Redesigning a minibinder against a DUF47 domain-containing protein

The target is a DUF47 domain-containing protein from Alphaproteobacteria.

Target sequence: MLMRLFRSLMPQDERFIERFCRHSENVVGGAMAFRDMLAGKASVEACYAELCRFEDAADEVTRETVTAIHRSFVTPFDRSQILDLSTALDDTIDLMKEAGRRIRRYDVAFTPQMRDMAECALRATIEIRDAMPLLGAIQSNVSRLSQMQRQVRAAESEADDLLDAGLRALFEGTSSAGHKLTVEKVYDLVESVVDRCEDVADVIEGIVIEQV

Starting binder sequence: MNRKERKAVKRQIREAVRAFKQQLFEGLYFLEQMGVPVTNEMLRKIYDFTQEELKRLLKTFDEYVEREARR

The two are predicted to dock like this:
Amino acid sequence: MLMRLFRSLMPQDERFIERFCRHSENVVGGAMAFRDMLAGKASVEACYAELCRFEDAADEVTRETVTAIHRSFVTPFDRSQILDLSTALDDTIDLMKEAGRRIRRYDVAFTPQMRDMAECALRATIEIRDAMPLLGAIQSNVSRLSQMQRQVRAAESEADDLLDAGLRALFEGTSSAGHKLTVEKVYDLVESVVDRCEDVADVIEGIVIEQV
Amino acid sequence: MNRKERKAVKRQIREAVRAFKQQLFEGLYFLEQMGVPVTNEMLRKIYDFTQEELKRLLKTFDEYVEREARR
Repeated sequence: MLMRLFRSLMPQDERFIERFCRHSENVVGGAMAFRDMLAGKASVEACYAELCRFEDAADEVTRETVTAIHRSFVTPFDRSQILDLSTALDDTIDLMKEAGRRIRRYDVAFTPQMRDMAECALRATIEIRDAMPLLGAIQSNVSRLSQMQRQVRAAESEADDLLDAGLRALFEGTSSAGHKLTVEKVYDLVESVVDRCEDVADVIEGIVIEQV
Repeated sequence: MNRKERKAVKRQIREAVRAFKQQLFEGLYFLEQMGVPVTNEMLRKIYDFTQEELKRLLKTFDEYVEREARR
């Protein structure tokens, strides 16, 4: 009640940015759960349950943003770009949840490369989260937003190198075709998560370009 | 073609090559289940081939986009 009243008194521009901050915090939470799953830091079932909780929270923020687009007279930047950013954030954590759902059904040991790729995804989501407050003053923050883009692309490039190394090791090993197929499916899912993180950064870059 | 459209096309190319590779491996998995010998060298060659073709397709698309941008 009191927190809802406080939020309703914020300027509309700040409320959209506040929603992006909350949205991206849930994406970071999802990325931590996903990383913990692949790193073996907790049971796969516990990590999946946590991933579902963060996805549920992010989904609620998406609904708030969509509703607010229709009801707000003033927005911090173009309404289509607000929707694009909200969608990109939602797609990222949705994919983490779907990847986690599929991965928990496979009975394979996770590789160090899978863990390290999930760390790349987590670092990318942290960069994206730290960029959300900067969207309140894009023209003042062009350099810092460009740095975020470069860091997310670097994380994606590192994940790509890890994928190549992991797949090479897999196909140099003596495991069965069935094992190789299954492990490759896990690598594909993890790579897809990292790729979606880069999509969020690309949407932000598009917003920045139109503001300057 | 804008950057968003270019990335979407590249994603489609990657997904298509990935799906093709996975179908080949599923076929080899089926043969292995039947008792047909499937060697690690066969699996590695299929992986190497599909990765090289993916690189070639992405490069071809990048060169196409660059030529169209110069018109």

Nothing here is measured in a lab: structures and binding effects alike are computational predictions.

Would R3V disrupt binding to the target? Yes, predicted binding weakens. Arg3, in the binder's first helix, forms salt bridges with target Asp202 and Glu205. With valine, the binder cannot be placed reliably, so the contacts cannot tell us whether losing arginine or introducing valine is the trouble. The starting design stays.

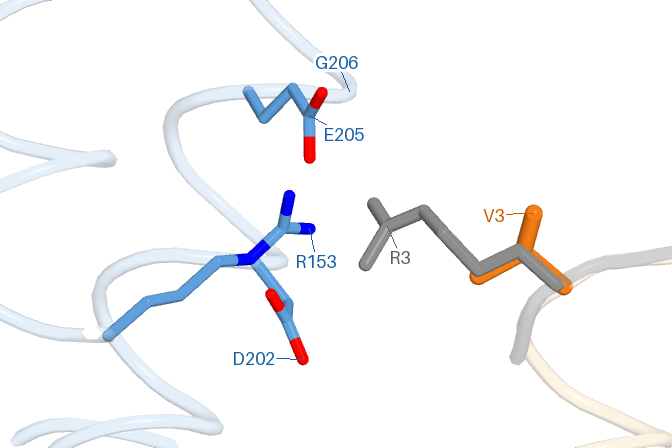
R3V, laid onto the earlier design's pose near target Arg153, Asp202, Glu205 and Gly206, with the old side chain gray, the new one orange and target residues blue. These views use one predicted model apiece and draw its polar contacts as dashes; the text follows the consensus of the predictions, so the two can differ.

Will the target be bound less tightly after Q51K? No, it is predicted to be bound far more tightly. Gln51, in the binder's second helix, only grazes target Asp164, whereas lysine forms salt bridges with both Asp160 and Asp164. Contacts shift elsewhere too: binder Lys4 pairs with target Asp84, while binder Lys7 loses its bridges to target Glu198 and Asp199. Lysine suits the acidic patch, though its bridges may not be what drives the gain. Q51K is carried forward.

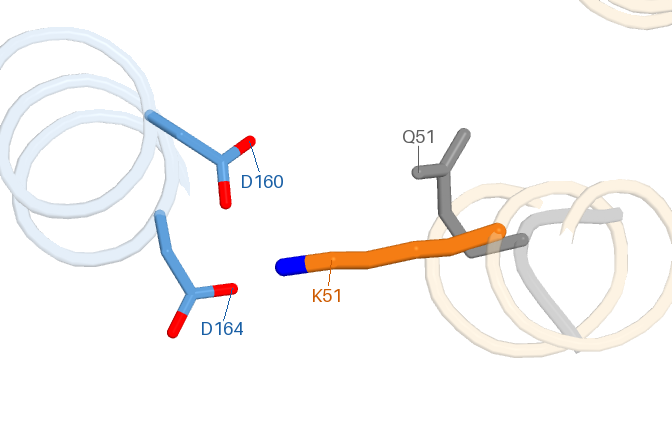
Q51K beside target Asp160 and Asp164, with the old binder laid onto the new pose.

Is K7L with F25Y an upgrade? Yes, a predicted upgrade. In the binder's first helix, Leu7 still rests against target Asp202, giving up lysine's salt bridge but also its like-charge encounter with target Arg153. Binder Tyr25 keeps phenylalanine's contacts with target Leu181 and Glu184 but leaves Phe171. Reduced repulsion may help, although neither replacement is tested alone. Both are kept.

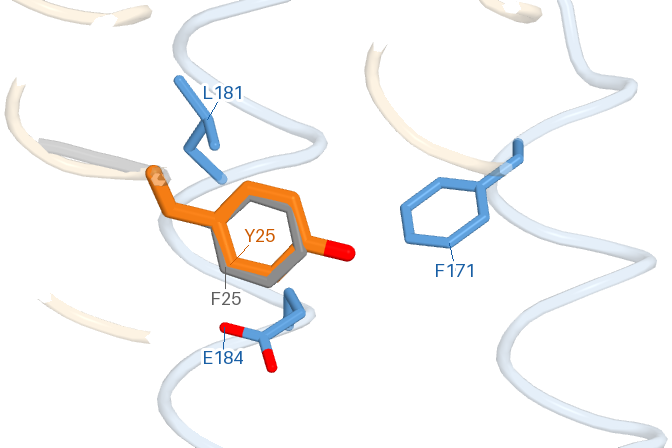
F25Y with target Phe171, Leu181 and Glu184.

Is the variant with Y47W and K51P better, worse or the same as the best design so far? It is predicted to be far worse. In the binder's second helix, Tyr47 hydrogen-bonds to target Asp164 and lies against Leu167, near the salt bridges of binder Lys51. The variant has no dependable pose. Proline may distort the helix and tryptophan may be too bulky, but their effects cannot be separated. Both are dropped.

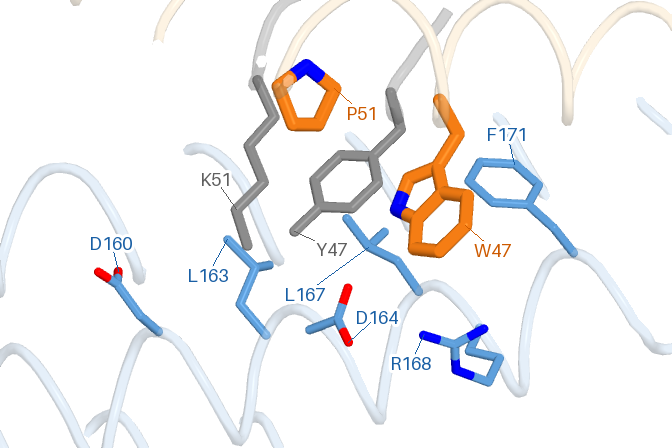
Y47W and K51P among target Asp160, Leu163, Asp164, Leu167, Arg168 and Phe171.

Would R14K with E15D disrupt binding? No, the pair enhances predicted binding. In the binder's first helix, Arg14 has no lasting partner, while Lys14 forms a salt bridge with target Asp195, as binder Arg11 now does too. Binder Glu15 only brushes target Arg196, and its replacement makes no steady contact. Better charge pairing around target Asp195 is a plausible explanation, and the two replacements go forward together.

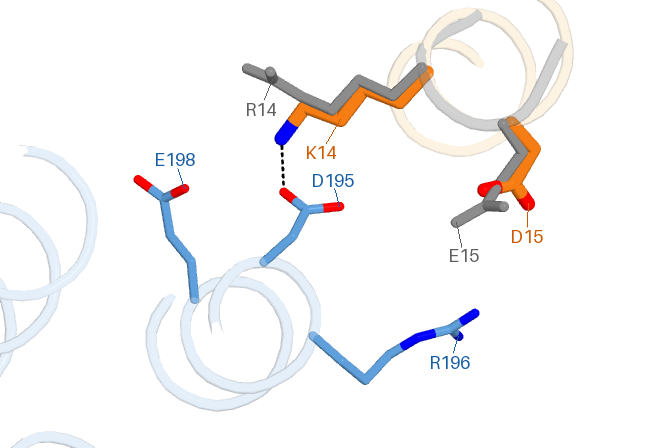
R14K and E15D near target Asp195, Arg196 and Glu198.

Will the target be held less tightly after Q22F and L43F? Yes, far less tightly, according to the prediction. Binder Gln22, in the first helix, hydrogen-bonds to target Glu184 and Asp188. Phenylalanine presses against these and neighboring residues but cannot supply those bonds. In the second helix, binder Phe43 keeps leucine's contacts with target Phe171 and Lys180 and trades Leu181 for Ala177. Covering charged groups with a nonpolar ring may be costly, though either replacement could be responsible. Neither is kept.

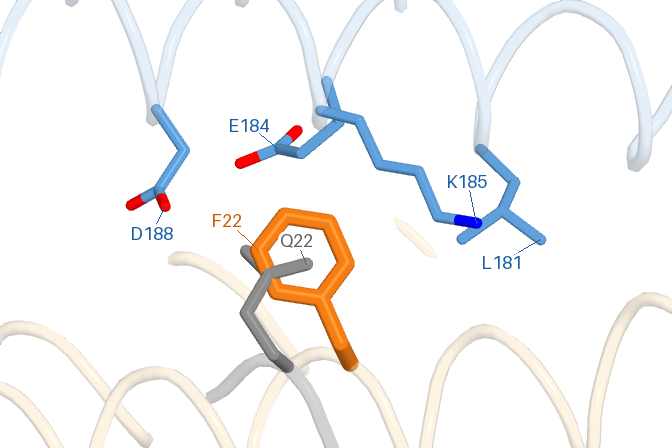
Q22F with target Leu181, Glu184, Lys185 and Asp188.

Is L43D with R44P an upgrade? No, it is a large predicted downgrade. Binder Leu43 nestles against target Phe171, Lys180 and Leu181. Aspartate gains a salt bridge to that lysine but loses the leucine contact. Next door, binder Pro44 sits against target Phe171, which arginine hardly reaches. A charge in a greasy patch, a proline within the second helix, or both probably outweigh the new contacts, and the pair is discarded.

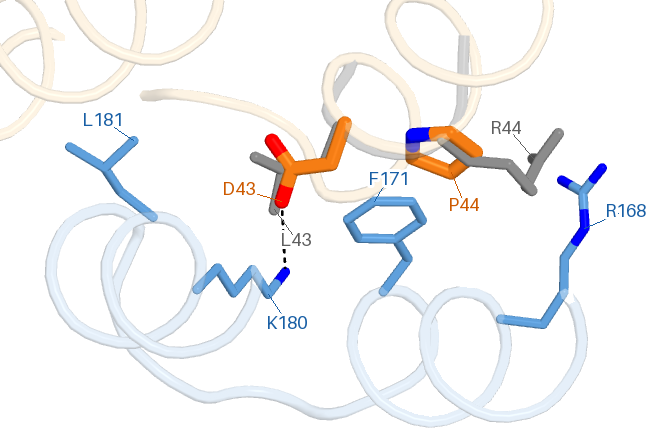
L43D and R44P near target Arg168, Phe171, Lys180 and Leu181.

Is R11Y better, worse or the same for binding? Much worse, as modelled. Arg11, in the binder's first helix, forms salt bridges with target Asp195 and Asp199. Tyrosine leans on Asp199 and hydrogen-bonds to its backbone, but both bridges vanish, along with the one from binder Lys14 to target Asp195. This acidic stretch seems to want a positive charge, and Arg11 stays.

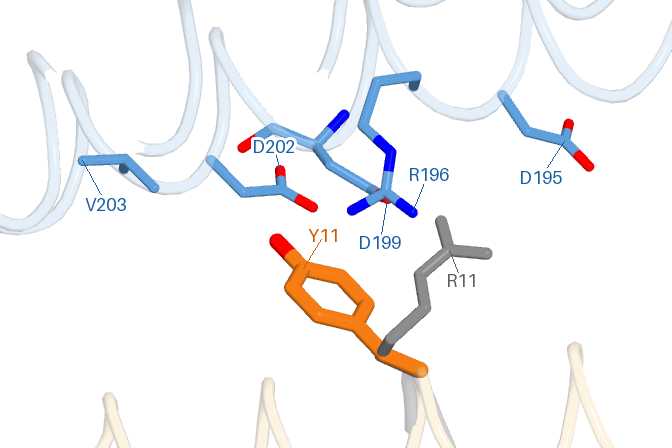
R11Y with target Asp195, Arg196, Asp199, Asp202 and Val203.

Would R11H with Q22N disrupt binding? Yes, predicted binding is badly disrupted. Binder His11 touches target Arg196 and hydrogen-bonds to Asp199, without arginine's salt bridges. Binder Asn22, a carbon shorter than glutamine, loses the hydrogen bonds to target Glu184 and Asp188. Either loss could explain the result, and both replacements are set aside.

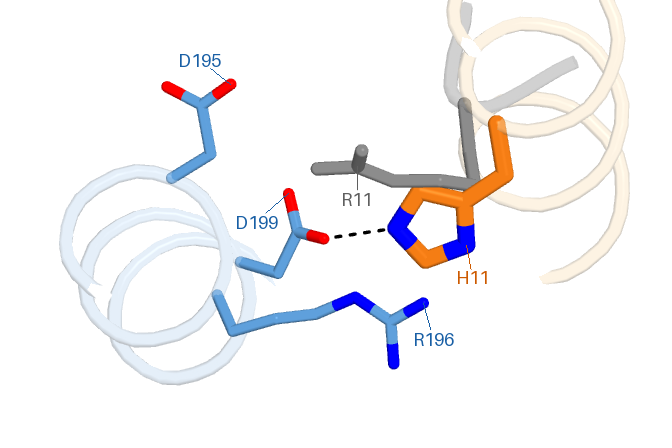
R11H beside target Asp195, Arg196 and Asp199.

Will the target be bound less tightly after Y47V? Yes, computed binding is far weaker. In the best design so far, binder Tyr47 lies across target Leu163, Asp164 and Leu167. Valine keeps Leu167 and picks up Phe171 but misses the other two. A small, branched side chain probably cannot cover this surface as the ring does, and it is also less suited to a helix. Tyrosine stays.

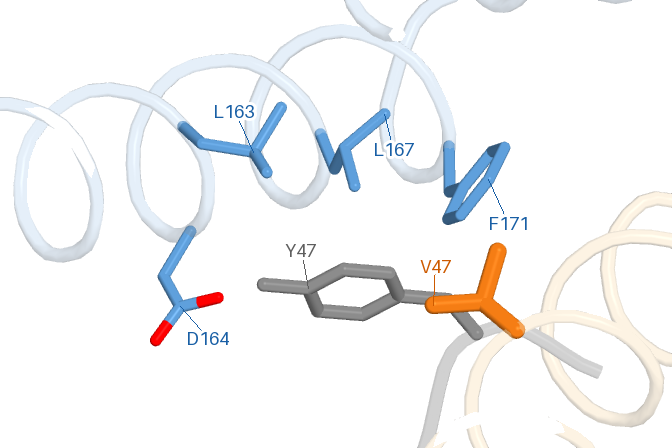
Y47V with target Leu163, Asp164, Leu167 and Phe171.

Is Y47H with K51Q an upgrade? No, a predicted downgrade. Binder His47 hydrogen-bonds to target Asp164 and touches Leu167 but loses Leu163, while binder Gln51 gives up the salt bridges to target Asp160 and Asp164. Because the variant also undoes the earlier Q51K gain, histidine's own effect is unclear. Neither replacement is carried forward.

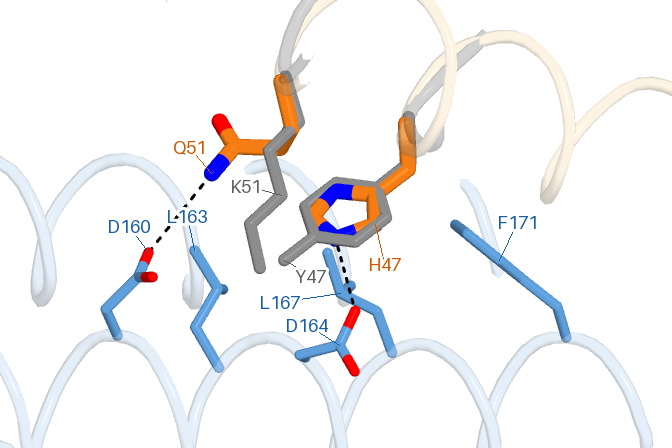
Y47H and K51Q near target Asp160, Leu163, Asp164, Leu167 and Phe171.

Is K51V better, worse or the same as the best design so far? About the same, by prediction. Binder Val51 has no steady target contact, so the bridges to target Asp160 and Asp164 disappear at little apparent cost. They therefore seem dispensable here, and the contacts do not explain why lysine so clearly beats glutamine. With no clear gain, Lys51 remains.

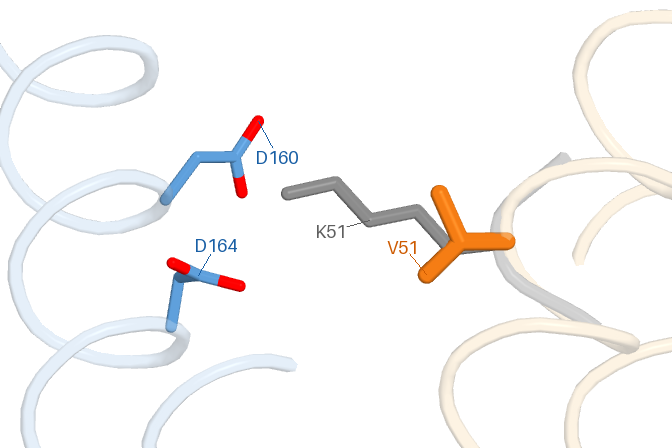
K51V beside target Asp160 and Asp164.

Would R18Q disrupt binding? Yes, binding is expected to weaken. Arg18, midway along the binder's first helix, forms salt bridges with target Asp188 and Glu191, hydrogen-bonds to the Asp188 backbone and touches Ser192. Glutamine manages only a hydrogen bond to Asp188. Arginine's charge and reach probably both matter, and it is retained.

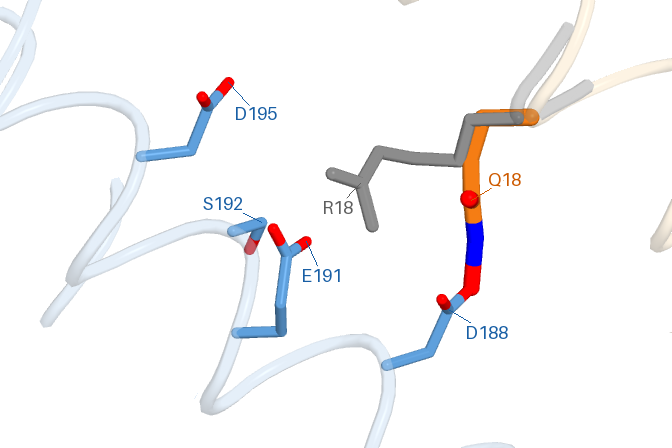
R18Q with target Asp188, Glu191, Ser192 and Asp195.

Will the target be held less tightly after E32R and Y47D? Yes, far less tightly in the prediction. Binder Glu32, late in the first helix, only skims target Ala177 and Gly178, while binder Tyr47 covers target Leu163, Asp164 and Leu167. The variant's placement is too uncertain to read new contacts. Swapping a ring for a negative charge near target Asp164 looks unfavorable, but E32R may contribute too. Both are dropped.

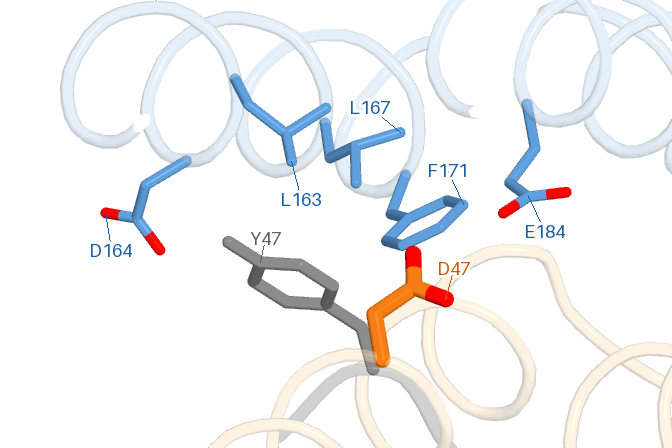
Y47D, laid onto the earlier design's pose, with target Leu163, Asp164, Leu167, Phe171 and Glu184.

Is R3N with Q22S an upgrade? No, the prediction is more of a sidegrade. Binder Asn3 loses arginine's salt bridge to target Glu205 and only grazes Asp202 and Gly206. Binder Ser22 loses glutamine's hydrogen bonds to target Glu184 and Asp188, while binder Leu7 gains contact with target Val203. Neither original side chain appears essential, though the contacts do not fully explain this tolerance. The pair is not adopted.

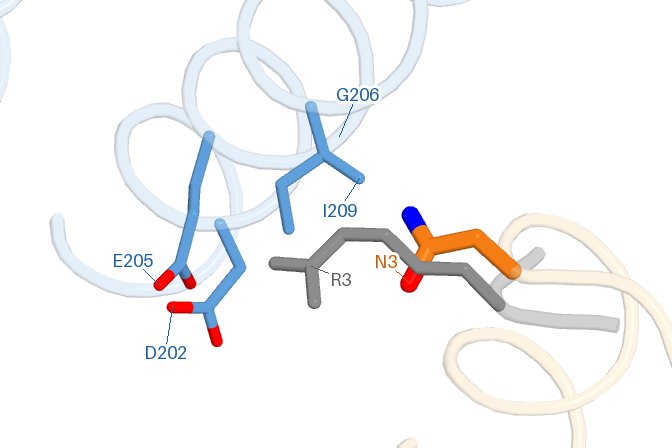
R3N near target Asp202, Glu205, Gly206 and Ile209.

The best design overall carries K7L, R14K, E15D, F25Y and Q51K. It is predicted to bind far better than the start, with a confidently modelled interface.

Final binder sequence: MNRKERLAVKRQIKDAVRAFKQQLYEGLYFLEQMGVPVTNEMLRKIYDFTKEELKRLLKTFDEYVEREARR

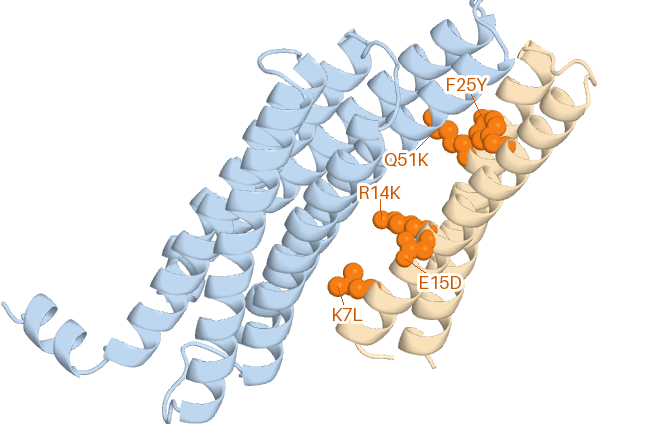
The whole final complex, with the target pale blue, the binder pale orange and side chains that differ from the start as orange spheres.

What does this target want from a binder? The predictions favor long, positive side chains along the binder's first helix, facing target Asp188, Glu191, Asp195 and Asp199. Binder Arg11 and Arg18 have the most direct support, while Lys14, Leu7 and Tyr25 are supported only as members of pairs. On the binder's second helix, the predictions favor the Tyr47 ring over target Leu163 and Leu167, and probably a nonpolar Leu43 against target Phe171 and Leu181.

Other binder positions allow some choice. Position 51 does well with lysine or valine and less well with glutamine. Positions 3 and 22 accept small polar asparagine and serine together, although valine at 3 fares worse, as do the paired variants containing phenylalanine or asparagine at 22. The predictions argue against removing the charge at 11 or 18 or shrinking Tyr47 to valine and, more tentatively, against aspartate at 43 or 47 and proline within the second helix.